Reading a minibinder's interface with a Rhodanobacter amidohydrolase

A phenylalanine on a loop near the end of the chain marks this binding site, alongside helices that mix nonpolar side chains with acidic ones. The target is an amidohydrolase from an unclassified Rhodanobacter, possibly just one domain of it, and the binder is a helical protein of 94 residues.

Target sequence: MFATREELQRRLIKLEANMPWLVKEYPDKAHFYPEFSSYADEITGKASPEDVEWATSELSRILIKFGVVDDFAP

Starting binder: SEELREEAEEYKKEFRELARKVLEEYEEKGEKVEEKLYKKLKEFIKEAVDKLREKFGLPRLPPMEPPKREDGNFEQVVLKLLMYFNEPLNELAR

A model of the two together, with the target as the first chain:
């Protein structure tokens, strides 16, 4: 059963709001990258085929916003 | 199928642990180990997807090329592989 886009948006907003804590809790990439990937999978794994590209694009935006990467194409 | 989904989750967990170890080794040894570590990650992905496909009798997925070594600096490529790996397993489970 796929999450609605509204539910995915709520999860993305929560992840984005939690990013300052996540960056502070895992200052090294060896722990941050796998941890972020796990949160990302909780979102994209529930996405319908129509929503996967949008959700992935939002995750890239979040990574860029918080300076994790300069540029990130999925 | 629930069995396929559960096994996919185990491979995702194993891959995240491998990526952590890869990044730790890169942090210690630097550029000279980049190619070795990149190969290790790619081989894990191929093996995991092939094993799930074989065990559950699934057709080959349409080719979705994994991130290439030159698609960024090494650490960025590892993040791309982490994000990439979720997708083929999620597609198999759909």
């Amino acid at each position: 059963m796929f999450a609605t886009r509204e539910e995915l948006q709520r999860r993305l907003i929560k992840l984005e709001a939690n990013m300052p804590w996540l960056v502070k809790e895992y200052p090294d990439k060896a722990h941050f990258y796998p941890e972020f990937s796990s949160y990302a999978d909780e979102i994209t794994g529930k996405a319908s085929p129509e929503d996967v590209e949008w959700a992935t694009s939002e995750l890239s935006r979040i990574l860029i916003k918080f300076g994790v990467v300069d540029d990130f194409a999925p | 199928s629930e069995e396929l989904r559960e096994e996919a989750e185990e491979y995702k967990k194993e891959f995240r642990e491998l990526a952590r170890k890869v990044l730790e080794e890169y942090e210690e040894k630097g550029e000279k180990v980049e190619e070795k570590l990149y190969k290790k990650l790619k081989e894990f992905i191929k093996e995991a997807v092939d094993k799930l496909r074989e065990k559950f009798g699934l057709p080959r997925l349409p080719p979705m090329e994994p991130p290439k070594r030159e698609d960024g600096n090494f650490e960025q490529v590892v993040l791309k592989l982490l994000m990439y790996f979720n997708e083929p397993l999620n597609e198999l489970a759909r």

Every structure and every effect on binding here comes from computation, not experiment. Each round changes the parent sequence, meaning the best design so far, and is compared with it. Residues belong to the binder unless identified as the target's.

1. Do K12L, M83E and R94Q make a better or a worse binder? Prediction: a much worse binder, with no reliable placement on the target. In the parent, K12 forms a salt bridge with target D41, M83 lies against target F36, S37, A40, L59 and F72, and the terminal R94 hydrogen-bonds to the target backbone. Pushing a charge into M83's largely nonpolar surroundings is probably costly, though any of the changes could contribute.

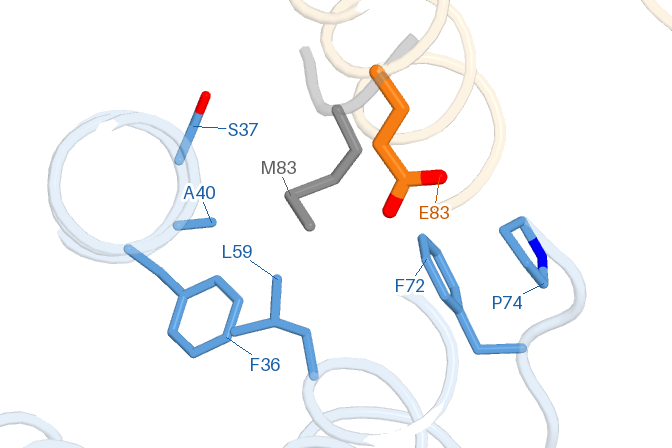
M83E overlaid on the parent's pose, with the old side chain gray, the new one orange, and target residues including F36, L59 and F72 blue. Only one of the repeated predictions is pictured each time, with dashes for its possible hydrogen bonds; the text counts only contacts that most of the models share.

2. Would E24K, E75Q and K80L disrupt binding? Prediction: yes, binding weakens. On helix 3, Q75 still touches target K29 but lacks the charge for the former salt bridge. K24 settles against target A30, and L80 keeps contact with target F72 while L79 and M83 lose it. Either loss might matter.

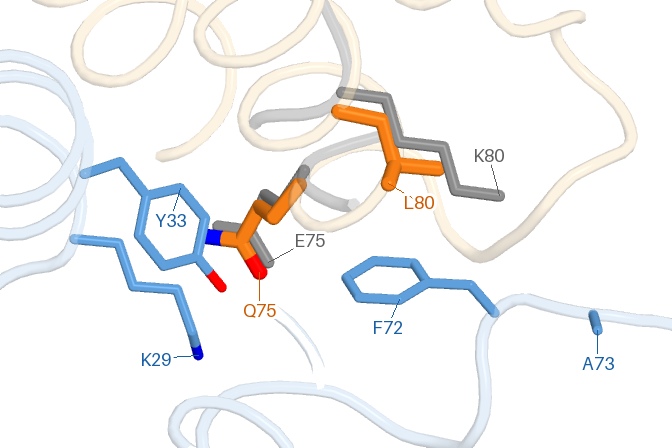
E75Q and K80L with target K29, Y33, F72 and A73.

3. What is the expected affinity change for Q76N, L79A and N90R? Prediction: a large decrease, leaving the bound arrangement uncertain. The parent's L79 nestles against target Y33, L63 and F72, a patch that alanine is probably too short to fill. The round also replaces N90, a hydrogen-bond partner of target D41, and the peripheral Q76.

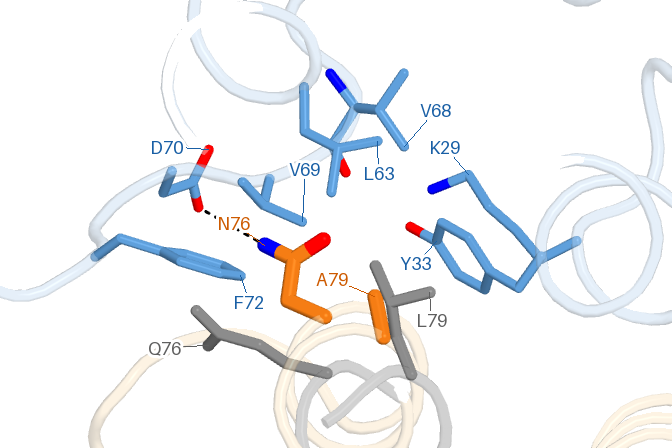
L79A and Q76N with target Y33, L63, V69 and F72.

4. Good or bad for binding: R16Y, R20Y and Q76E? Prediction: very bad, and no dependable complex emerges. On the parent's helix 1, R16 rests on target P34 and S38, and R20 on target A30 and H31. Stiff rings may follow this surface less well than flexible arginines, and the round makes the binder more negative against an acidic target.

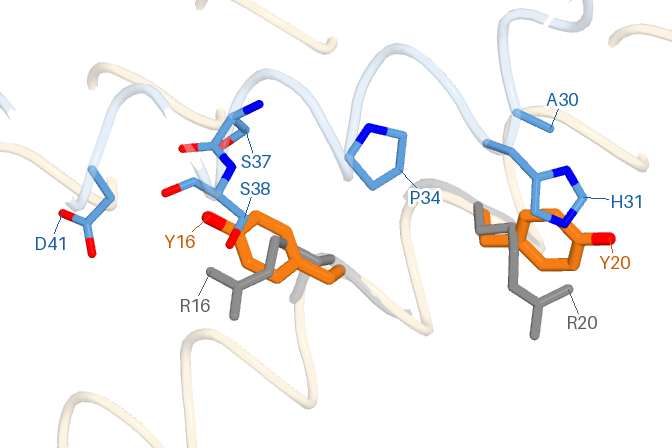
R16Y and R20Y overlaid on the parent's pose, near target A30, H31, P34 and S38.

5. Is the binder better or worse with E47K, E87R and N90G? Prediction: better. Where E87 only grazes target T56, R87 hydrogen-bonds to it and forms a salt bridge with target E53. G90 gives up the hydrogen bond to target D41, and K47, on helix 2, has no lasting contact. Replacing two acids with bases plausibly suits this target, though no change is tested alone. This variant becomes the parent sequence.

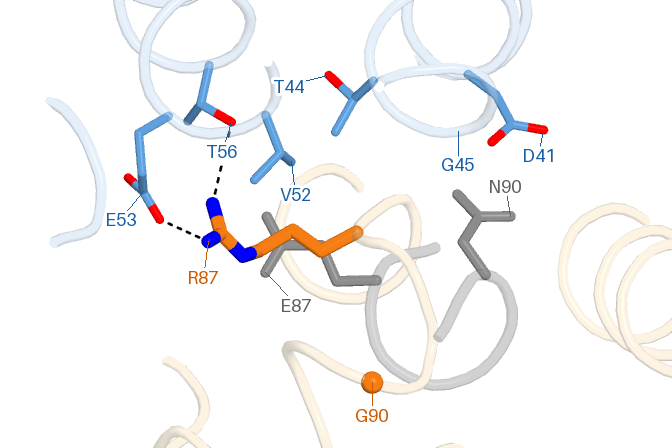
E87R and N90G with target D41, T44, E53 and T56.

6. Would E27R, P88V and A93V disrupt binding? Prediction: no, they enhance it. R27 gives helix 1 a new salt bridge to target D28. Neither valine holds a steady contact, and P88's contact with target V52 disappears. Elsewhere, Q76 now meets target V69 and hydrogen-bonds to the backbone of target D70, so the benefit may be partly indirect. All three changes join the parent sequence.

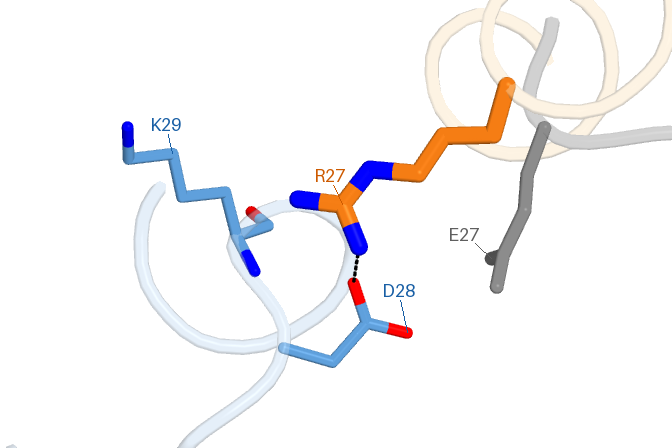
E27R with target D28 and K29.

7. How is affinity expected to respond to L23F, E24K and R27E? Prediction: a large decrease. F23 keeps the leucine's contacts with target A30 and Y33 and adds target K29, while K24 finds no regular partner. E27 sets an acid beside target D28 in place of the salt bridge. Repulsion or the bulkier ring could be responsible, but this round cannot separate them.

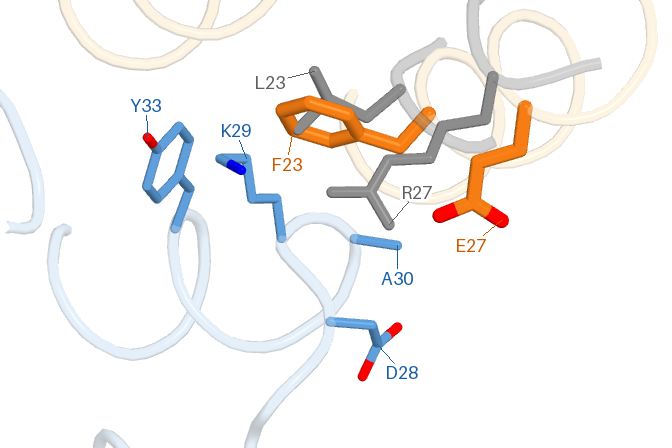
L23F and R27E with target D28, K29, A30 and Y33.

8. Good or bad for binding: E24P, N86R and R87K? Prediction: very bad, with the binder's position unresolved. The parent's N86 hydrogen-bonds to the backbone of target S37 and lies against target D41, a spot that may be too tight for arginine. Proline could also distort helix 1, and lysine may not reproduce R87's bridge to target E53.

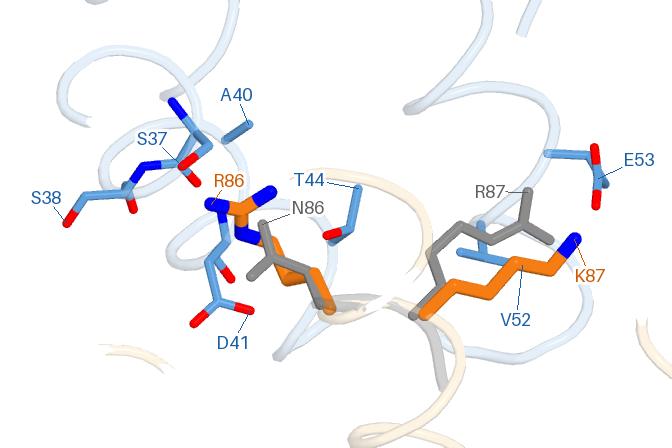
N86R and R87K overlaid on the parent's pose, near target S37, D41 and E53.

9. Do L79V, K80R and L82Y make a better or a worse binder? Prediction: a much worse one. V79 keeps target L63 but loses the target's Y33 and F72 rings. Y82 leaves target P34 and reaches target D41, and R80 hydrogen-bonds to the backbone of target D70. The whole binder shifts, breaking K12's salt bridge. New hydrogen bonds apparently do not make up for the original fit.

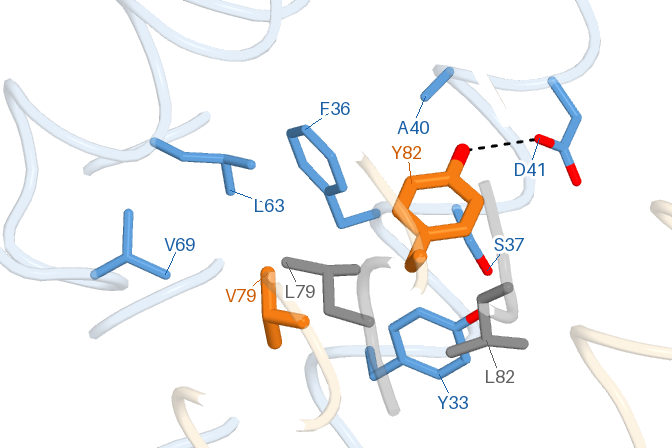
L82Y and L79V with target Y33, F36, D41 and L63.

10. Would K12T, A19V and L82Q disrupt binding? Prediction: yes, severely, and the binder cannot be placed with confidence. Threonine cannot supply K12's charge to target D41, and glutamine puts a polar group where L82 covers target Y33, P34 and S37. Both are plausible costs. A19 only brushes target P34, so valine's role is unclear.

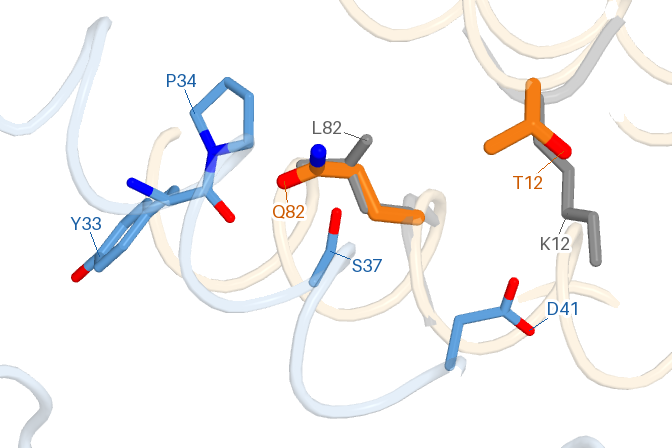
L82Q and K12T overlaid on the parent's pose, near target Y33, P34, S37 and D41.

11. What is the expected affinity change for L79E, N86D and R94P? Prediction: a steep decrease, without a trustworthy bound structure. In the parent's arrangement, E79 would face a nonpolar patch and D86 would meet the like charge of target D41. Proline also lacks the reach with which R94 touches target F2 and hydrogen-bonds to the backbone of target A47.

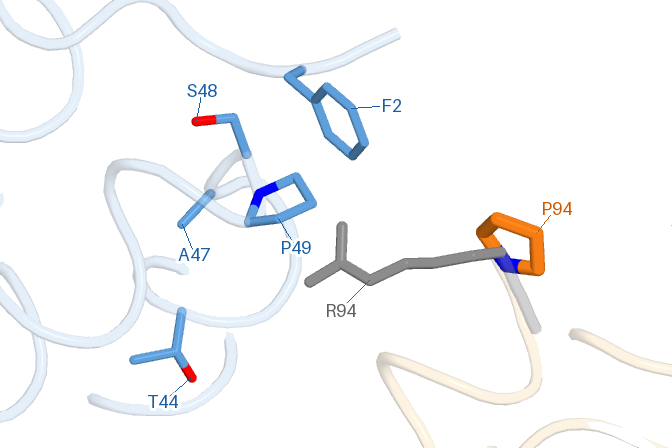
R94P overlaid on the parent's pose, near target F2, T44 and A47.

12. Good or bad for binding: R20H, K80L and R87Y? Prediction: bad. H20 preserves the contacts with target A30 and H31 and even adds a backbone hydrogen bond. Y87 trades the salt bridge with target E53 for contact with target V52. As in round 2, L80 touches target F72 while L79 loses it, hinting that leucine at position 80 disturbs its neighbor's fit.

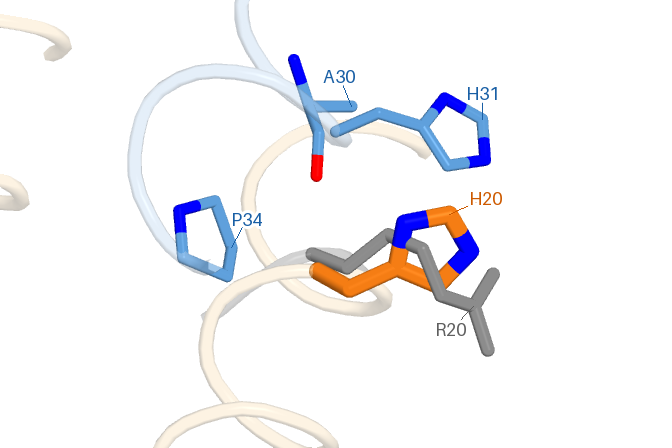
R20H with target A30, H31 and P34.

13. Is the binder better or worse with K12R, L79F and K80E? Prediction: far worse, with no settled binding mode. R12 remains positive and F79 nonpolar, so shape may matter beside target D41 and among target Y33, L63 and F72. Alternatively, E80 may be unwelcome by the acidic target loop that carries F72.

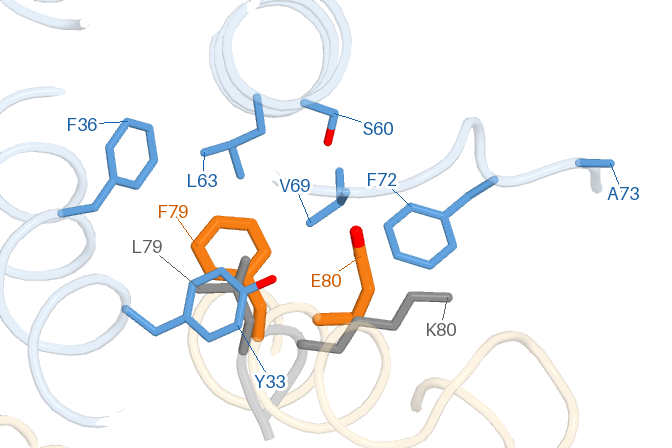
L79F and K80E with target Y33, F36, L63 and F72.

14. Would E9D, E75D and M83L disrupt binding? Prediction: no, binding looks undisturbed. D9 still sits near the like charge of target D41, and D75 keeps the salt bridge to target K29. L83 retains target F72 and exchanges target L59 for F36 and S37. Preserving the chemistry seems enough here, but with no clear gain the parent sequence stays.

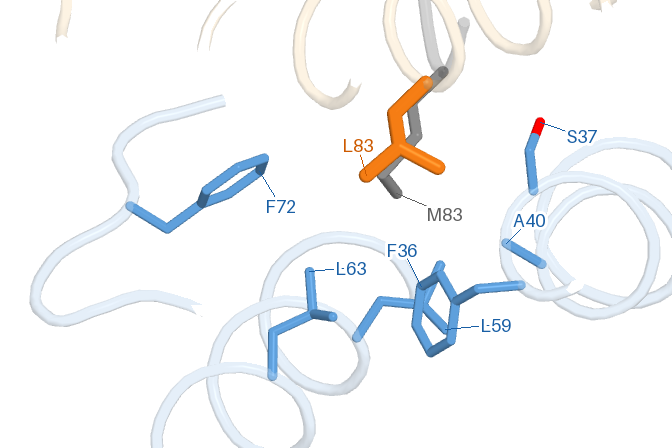
M83L with target F36, S37, L59 and F72.

15. What affinity change is expected from R27E, M83I and R87N? Prediction: none to speak of. The salt bridges to target D28 and E53 both go, while N87 hydrogen-bonds to target T44 and T56, and I83 rests on target F36 instead of L59 and F72. Those bridges thus look dispensable or replaceable, and R27E alone is unlikely to explain round 7. These changes are not carried forward.

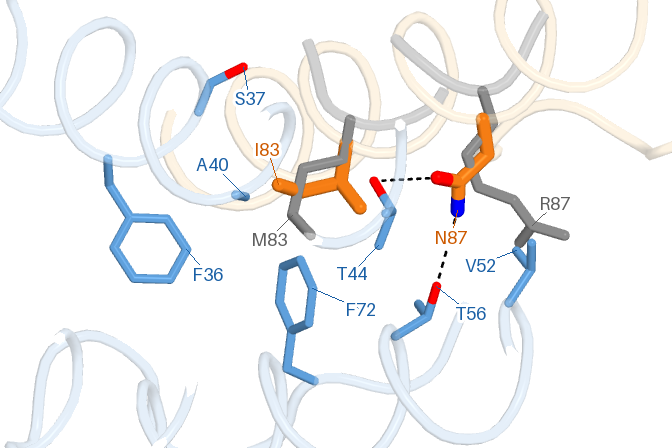
M83I and R87N with target F36, T44, T56 and F72.

16. Good or bad for binding: E24N, N86Y and R94I? Prediction: very bad, and the modelled placement is unreliable. Tyrosine may crowd the space N86 occupies by target S37 and D41, and isoleucine's side chain cannot replace R94's hydrogen bond to target A47. E24 hardly meets the target, making it a less likely cause.

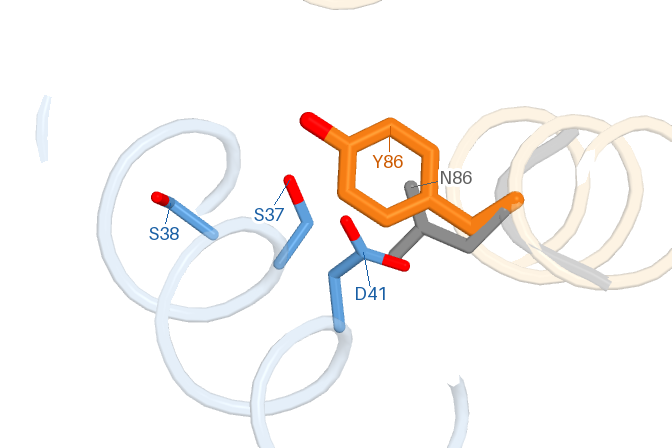
N86Y overlaid on the parent's pose, near target S37, S38 and D41.

17. Do R20V, Q76M and R87K make a better or a worse binder? Prediction: a worse binder. The short V20 touches target P34 instead of A30 and H31. M76 lies against target V69 and F72 but gives up the hydrogen bond to target D70. K87, although positive, does not keep the bridge to target E53. Several modest losses may be adding up.

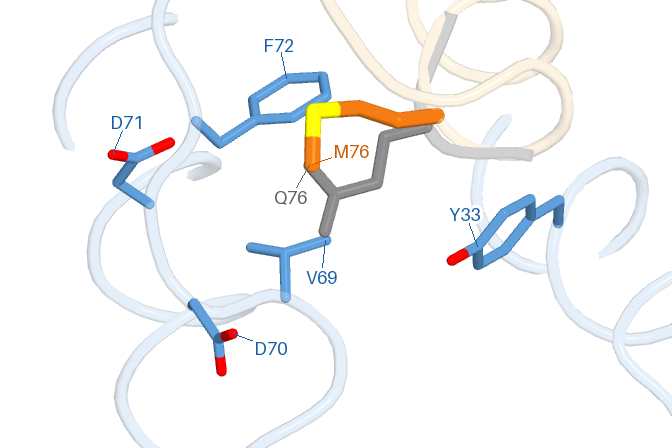
Q76M with target V69, D70, D71 and F72.

18. Would E75D, L82G and R94K disrupt binding? Prediction: yes, greatly. G82 keeps only a glancing contact with target Y33, and K94 meets target P49 instead of F2 and A47. The binder shifts, and the salt bridges to target K29 and D41 break. Since E75D is tolerated in round 14, suspicion falls on the other changes, particularly as round 9 also replaces L82 and shows a similar shift.

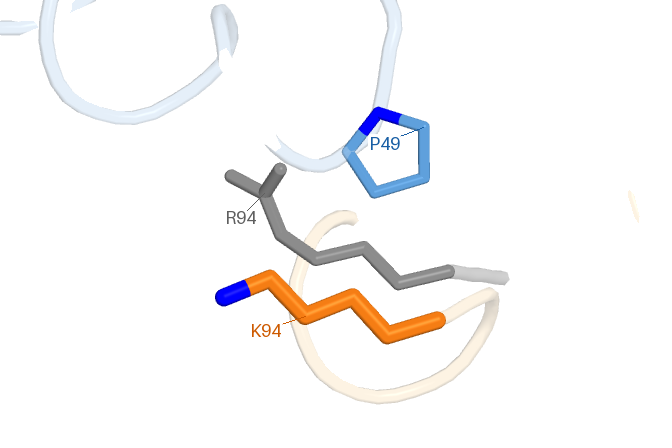
R94K near target P49, with the parent binder overlaid on the variant's pose.

19. What is the expected affinity change for K12D, L79S and N86Y? Prediction: a large decrease, with no convincing complex. Judging from the parent, D12 would repel target D41, small polar S79 would leave target Y33, L63 and F72 poorly covered, and Y86 could crowd target S37.

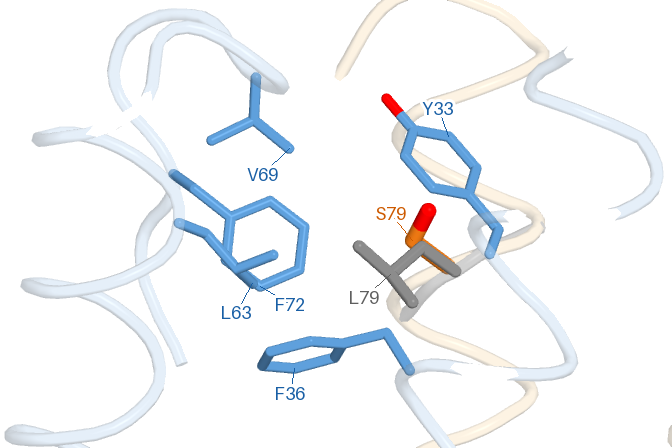
L79S overlaid on the parent's pose, near target Y33, L63 and F72.

The best design overall comes from round 6 and carries E27R, E47K, E87R, P88V, N90G and A93V. It is predicted to bind far better than the starting binder, through a confidently modelled interface.

Final binder: SEELREEAEEYKKEFRELARKVLEEYREKGEKVEEKLYKKLKEFIKKAVDKLREKFGLPRLPPMEPPKREDGNFEQVVLKLLMYFNRVLGELVR

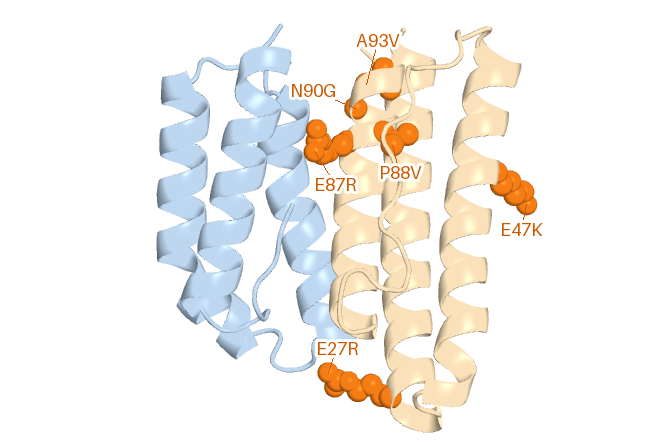
The final complex, with the target pale blue, the binder pale orange, and side chains that differ from the start as orange spheres.

Because the changes come in groups, what the target wants at each position is an inference. The predictions favor a nonpolar center on helix 3, with leucines at 79 and 82 against target Y33, P34, L63 and F72. Every round that replaces either fares far worse. Position 83 is more forgiving, accepting methionine, leucine or isoleucine.

Around that center, they favor K12 and a compact N86 beside target D41, R16, R20 and L23 along helix 1, an acid at 75 facing target K29, Q76 and K80 by the target's F72 loop, and R94 reaching the target backbone. Arginines at 27 and 87 accompany the predicted gains and complement target acids, although their salt bridges appear replaceable. The predictions argue against charged, polar, undersized or aromatic substitutes for the central leucines, an acid at 83, bulk at 86, and additional acids facing target D41.